# A minibinder against ABC transporter family protein 108

The binder covered a surface of ABC transporter family protein 108, from Pseudomonadota, where loops and helices met a short stretch of strand. Aliphatic and aromatic side chains lay there among charged ones. The target chain may represent a single domain of the protein.

Target sequence: MNNNENVLDVERLSVMYGIVPAVSGASFTVKRGSISTIVGSNGAGKSTIMKALTGLVAPSSGKVRFYGEDITGLAPDALVARGLVLVPEGRRLFKAMTVGENLELGAYREKSKHAIEQGIASVLERFPALKTRLKSQAGSLSGGQQQMVAVGRALMARPRLLLLDEPTIGLAPAIVDTIAQIIQDIAAEGVDVMLVEQNAEMALEIATHAFILERGEIQLQGLASELASSEAVRKAYLGI

Starting sequence of the 72-residue binder: RLTKEEADEYLSDLIYAYLFIPDKDISRKTRELEASYLRLYIEEPEKATEDEIDDFQEKLLDLYNYVEGAFQ

Structure prediction before any mutation:
């Protein structure tokens, strides 16, 4: 029984690809009502953690609890059914399918056409730029609009915890600001959020709590505002 | 023939697609392809034969096209 504050509790998570360690004894939490972030360079283990949390890769050791329930080793469909939903790195849209068709994928588990239509309407209200593009092929959209579709697809699954894997990678600064605002708006509406990012400046700006990942290990953690303002931390770990 | 990077992209698309499509056959085939990818490209690439690479890539593209076509 989890009595309080943790949406996600990860204890000493390790992941091996054959004999190659990708994540070694990582421990971290996500608190209710907050935005949590893991910051690290390319190759630090961020995507591996996301794959382990979403059932795409089996951890070699460790334990994961989601709202107090042990979810270690559950398959992806069981995790999505519990409201643990991922916005993957690289958007991963089916580019020949329409925007509307990609959004409907997020609602695959929904049987009611009316509920699917309501979900799409809600996504379009959040992302007005997509209103005129619903029948366009997803591949014809700008990268920023494709990211909006990827987030919308995840929201169609009605997440309790939304995981975002490098949601701003490769986007122009103005679009990064837009995505950051979208994440904050989603969190303000009661969806718990965790993101992993190489862009430490944006991630620390919007998060409440942060974990610094280096070479598969959590090196330190704290309030995002304190980590962002520490010259020693910025120089040693953040490259800013 | 696909480069390693191209094969990784197709496989990644399939891996993330089955998060939303709980079809047992798609899920199983995707996991089998992932295991083959790891063995052929990551764990023991020096032991991978041309026939094994060709078989992997054919199955990868067949599954990708099947999944994409199921929603059109």
């Amino acid at each position: 029984m989890n009595n309080n504050e943790n949406v996600l509790d990860v204890e000493r998570l390790s992941v091996m690809y054959g004999i190659v360690p990708a994540v070694s004894g990582a421990s971290f939490t996500v608190k209710r009502g907050s935005i949590s972030t893991i910051v690290g360079s390319n190759g630090a283990g961020k995507s591996t953690i996301m794959k382990a949390l979403t059932g795409l890769v089996a951890p070699s050791s460790g334990k994961v609890r989601f709202y107090g329930e042990d979810i270690t080793g559950l398959a992806p469909d069981a995790l999505v059914a519990r409201g643990l939903v991922l916005v993957p790195e690289g958007r991963r849209l089916f580019k020949a399918m329409t925007v509307g068709e990609n959004l409907e994928l997020g609602a695959y588990r929904e049987k009611s056409k009316h509920a699917i239509e309501q979900g799409i309407a809600s996504v379009l209200e959040r992302f007005p730029a997509l209103k005129t593009r619903l029948k366009s092929q997803a591949g014809s959209l700008s990268g920023g609009q494709q990211q909006m579709v990827a987030v919308g697809r995840a929201l169609m699954a009605r997440p309790r915890l939304l995981l975002l894997d490098e949601p701003t990678i490769g986007l122009a600064p103005a679009i990064v600001d837009t995505i950051a605002q979208i994440i904050q708006d989603i969190a303000a509406e009661g969806v718990d959020v965790m993101l992993v990012e190489q862009n430490a400046e944006m991630a620390l700006e919007i998060a409440t709590h942060a974990f610094i990942l280096e070479r598969g290990e959590i090196q330190l953690q704290g309030l995002a505002s304190e980590l962002a303002s520490s010259e020693a931390v910025r120089k040693a770990y953040l490259g800013i | 023939r696909l480069t390693k990077e191209e094969a990784d992209e197709y496989l990644s698309d399939l891996i993330y697609a089955y998060l939303f499509i709980p079809d047992k056959d798609i899920s199983r085939k995707t996991r089998e392809l992932e295991a083959s990818y790891l063995r052929l490209y990551i764990e023991e690439p020096e032991k991978a034969t041309e026939d094994e690479i060709d078989d992997f890539q054919e199955k990868l593209l067949d599954l990708y096209n099947y999944v994409e076509g199921a929603f059109q």

The binder met this surface with its first helix, the following loop and its third helix. Its variants formed a ranked series, each made from the best design so far. All structures and outcomes described here came from computational prediction and assessment of the interface, not from measurement.

## The central face of the first helix

Against the starting design, Y16T was predicted to make a poorer binder. The binder's Tyr16 had rested against target Leu56, Leu86, Pro88 and Arg92, whereas the threonine variant could not be placed reliably. A short, branched side chain probably could not span the surface covered by the ring.

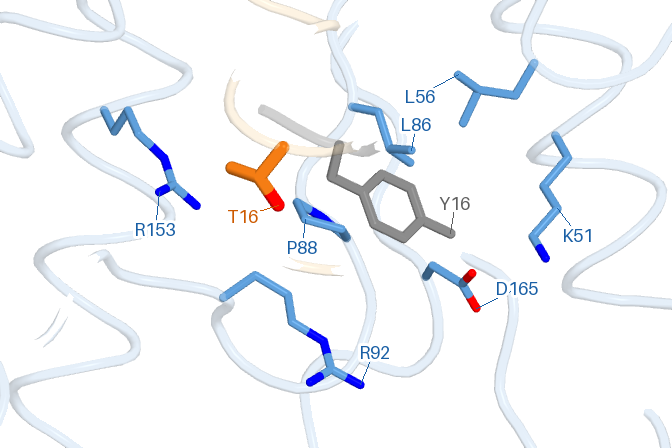
Y16T, with the old side chain in gray, the new one in orange, and target residues including Leu56, Leu86, Pro88 and Arg92 in blue. In every panel, a dashed line is a polar contact in that particular model; the description keeps to bonds found in a majority of the models.

The D13E variant showed reduced binding in the prediction. Binder Asp13 had formed a salt bridge with target Arg92, and glutamate yielded no dependable model of the complex. Keeping the charge was evidently insufficient, and the longer acidic side chain may have fitted poorly.

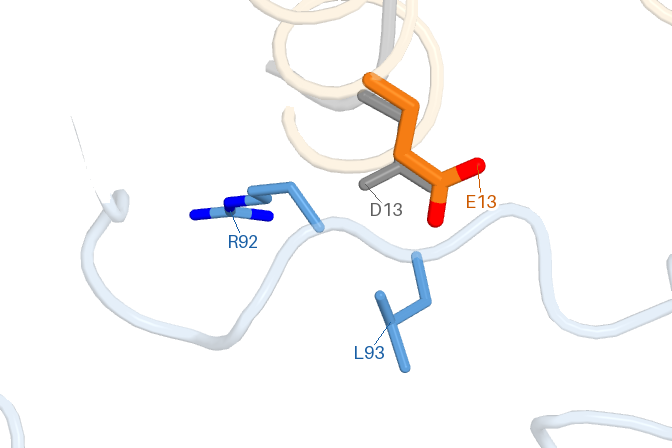
D13E beside target Arg92 and Leu93.

For L19D, the computed verdict was a large destabilization of binding. Binder Leu19 had nestled among target Leu56, Pro76 and Leu86, and with aspartate the binding mode became uncertain. The likely cost was stripping water from a negative charge in largely nonpolar surroundings.

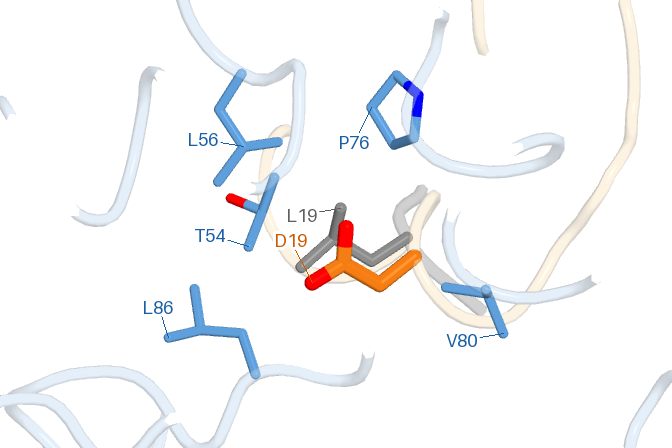
L19D among target Leu56, Pro76, Val80 and Leu86.

With F20E in place, the binder was expected to hold the target far more loosely. Its Phe20 had lain against target Gly106 and Arg153, and no convincing arrangement emerged for glutamate. An aromatic ring can lie flat on glycine backbone or along an arginine, a fit that an opposite charge apparently could not replace.

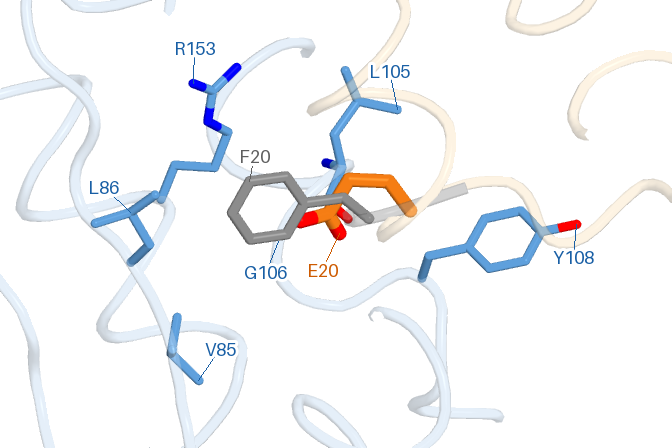
F20E near target Leu105, Gly106 and Arg153.

In silico, D13L left affinity about the same. The binder traded its salt bridge to target Arg92 for nonpolar contact with target Phe94, which suggested that position 13 did not need a charge. The starting design remained the best design so far.

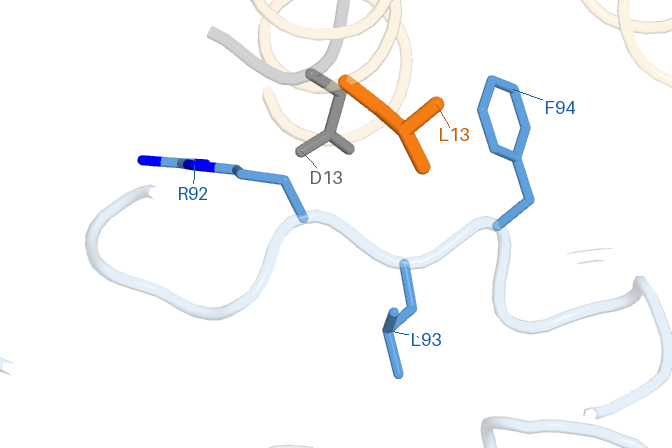
D13L beside target Arg92, Leu93 and Phe94.

## Around the target's Phe94 loop

Compared with the starting design, E68V was predicted to give a better binder, and it was carried forward. Glu68, in the binder's third helix, had only grazed target Phe94 and Ala96. Valine made no persistent contact, and binder Tyr16 lost touch with target Leu86, so the contacts did not explain the gain.

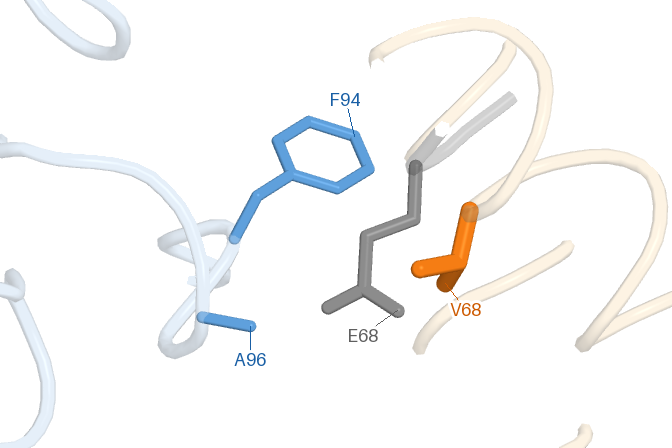
E68V near target Phe94 and Ala96.

The D13P variant showed improved computed binding and became the best design so far. Proline gave up the salt bridge with target Arg92 and settled against target Leu93 and Phe94 as the binder shifted position. Binder Glu9 switched its salt bridge from target Arg92 to Lys95, binder Ser12 and Leu14 reached target Arg92 and Phe94 respectively, and binder Tyr16 left target Lys51. Proline often strains a helix, but here its compact ring may have favored a closer seating against the loop.

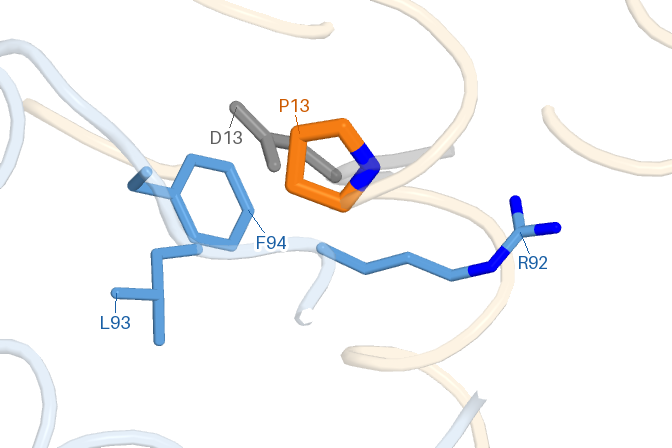
D13P with target Arg92, Leu93 and Phe94, the old binder superimposed on the new pose.

The edit E9S was computed to be roughly neutral for binding and was not kept. Serine lost the salt bridge from binder Glu9 to target Lys95 and found no lasting partner. That ion pair probably contributed little, as is common when water competes for both charges.

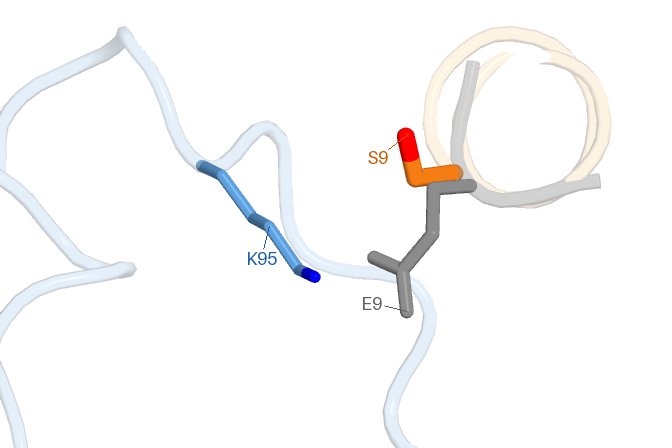
E9S beside target Lys95.

## The end of the first helix and the adjoining loop

Once L19Q was introduced, the binder was predicted to bind more tightly, and the edit was retained. Leucine had touched target Leu56, Pro76 and Leu86, whereas glutamine leaned on target Val80 and hydrogen-bonded to the backbone of target Leu86. Binder Phe20 also gained contact with target Ala154. Unlike aspartate, glutamine is neutral, reaches farther and can donate a hydrogen bond, which plausibly suited a nonpolar site with an available backbone group.

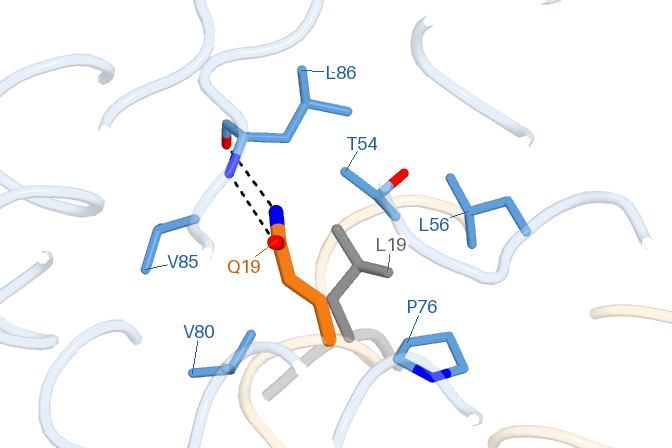
L19Q among target Leu56, Pro76, Val80 and Leu86.

In the calculations, P22Y lowered affinity, and it was set aside. Pro22, in the binder's loop, had rested on target Tyr108 and Arg109. Tyrosine contacted target Asp77 and Arg109, hydrogen-bonding to the backbone of the former and to the latter, but no longer met Tyr108. Elsewhere, binder Tyr18 lost target Leu56, and binder Val68 lost a contact it had by then acquired with target Phe94. The new hydrogen bonds apparently did not repay the loss of nonpolar contact or of proline's rigidity.

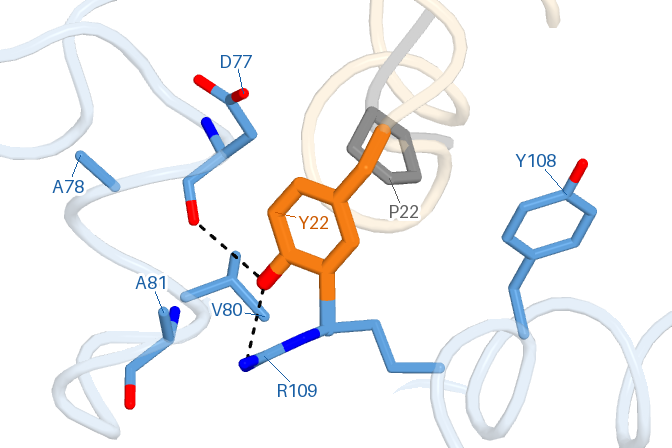
P22Y near target Asp77, Tyr108 and Arg109.

Against the best design so far, Y18R was predicted to improve the binder, and it was carried forward. Arginine lay against target Leu56 and Pro76, just as tyrosine had. Binder Pro13 gained contact with target Arg92 and binder Gln19 fitted against target Leu86, while binder Phe20 lost target Ala154. The benefit may have come from these adjustments along the helix, since the new charge formed no salt bridge.

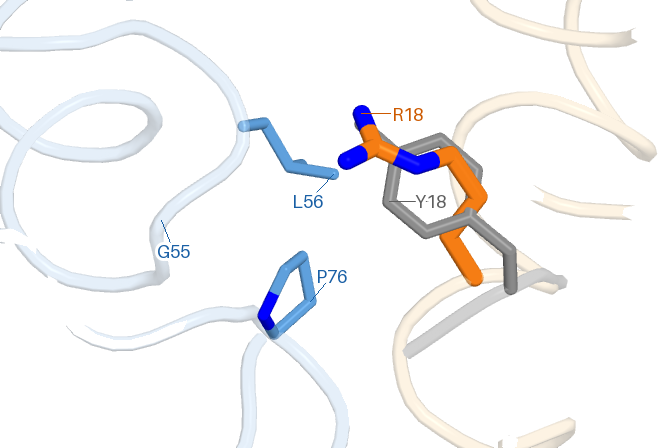
Y18R beside target Gly55, Leu56 and Pro76.

The R18M variant showed essentially unchanged binding in the model, so arginine stayed. Methionine kept target Pro76 but lost Leu56. Meanwhile, binder Arg31 came against target Leu56 and hydrogen-bonded to the target backbone at Gly55 and Leu56, perhaps making up the difference.

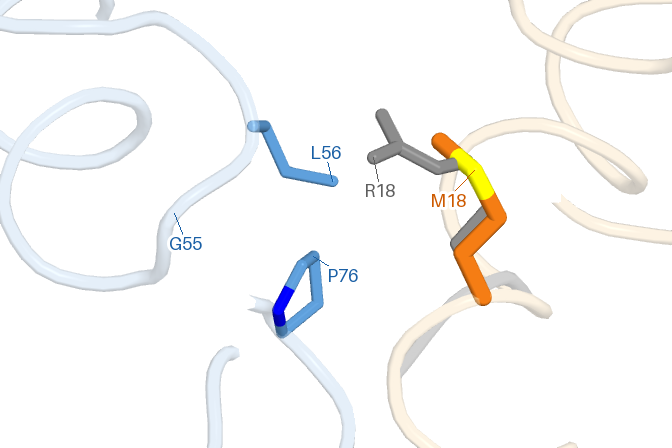
R18M beside target Gly55, Leu56 and Pro76.

## The target surface from Arg92 to Tyr108

For Y64L, the predicted effect on binding was about neutral, and tyrosine was kept. Both side chains reached target Phe94 from the binder's third helix, which suggested that this contact needed nonpolar surface but not specifically a ring.

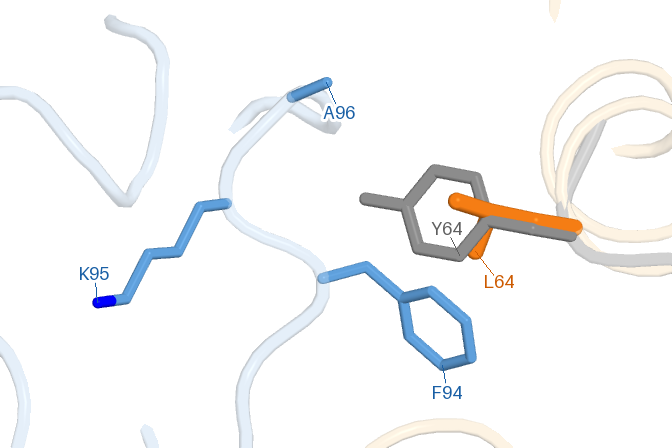
Y64L near target Phe94, Lys95 and Ala96.

With I21L, the binder was expected to bind much as before, and the edit was not retained. Either isomer at this binder loop position touched target Leu105 and Tyr108, so the placement of the branch seemed to matter little.

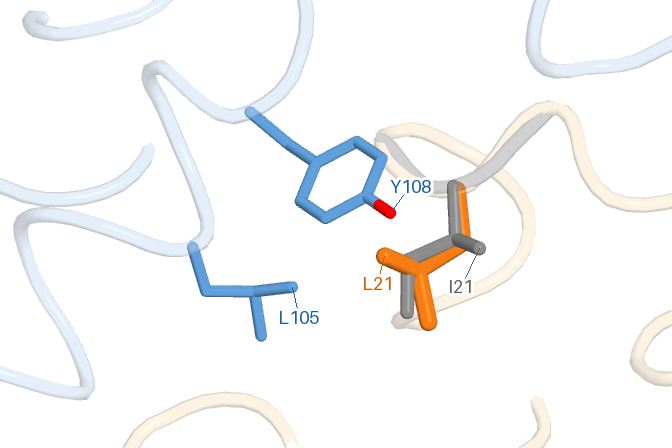
I21L beside target Leu105 and Tyr108.

In silico, P13E reduced affinity, and proline stayed. Glutamate preserved the contacts with target Arg92, Leu93 and Phe94, but Arg92 lost its salt bridge to binder Asp8 and its hydrogen bond to binder Ser12. Glutamate had now fared worse than both aspartate and proline at this position, possibly because a long acidic side chain disturbed the arrangement around that arginine.

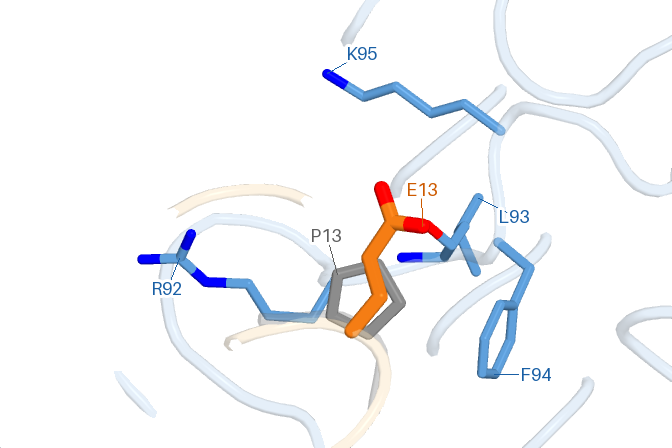
P13E beside target Arg92, Leu93, Phe94 and Lys95.

## The interface as a whole

The best design overall carried D13P+Y18R+L19Q+E68V. It was predicted to bind far better than the starting design, and its interface was modelled with confidence.

Final sequence: RLTKEEADEYLSPLIYARQFIPDKDISRKTRELEASYLRLYIEEPEKATEDEIDDFQEKLLDLYNYVVGAFQ

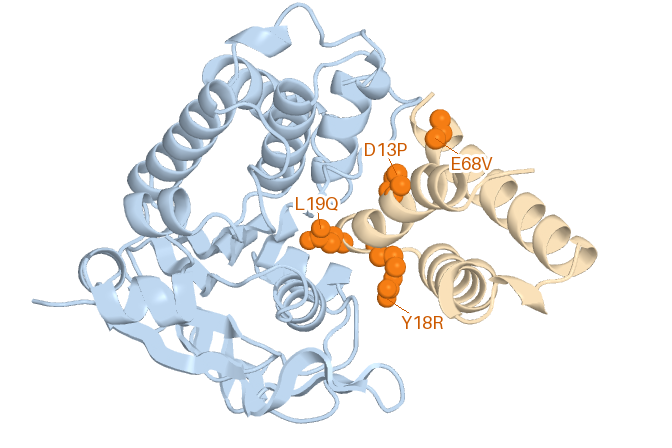
The final complex, with the target in pale blue, the binder in pale orange and the side chains that differ from the start as orange spheres.

The predictions favored a binder anchored by its first helix, with aromatic side chains at position 16, against target Leu56, Leu86, Pro88 and Arg92, and at position 20, against the patch around target Gly106 and Arg153. They preferred a neutral glutamine at binder position 19, reaching the target's strand backbone, and proline at 13, against the target's Phe94 loop. Arginine or methionine served at binder position 18, and valine was preferred to glutamate at 68, for unclear reasons. Binder positions 21 and 64 supplied nonpolar contact and tolerated leucine, while the charge at 9 appeared dispensable.

The binder changes that the predictions disfavored most were aspartate at 19 and glutamate at 20. They also weighed against shrinking Tyr16 to threonine, placing glutamate at 13, and replacing the loop's Pro22 with a bulky tyrosine, even though that edit added hydrogen bonds.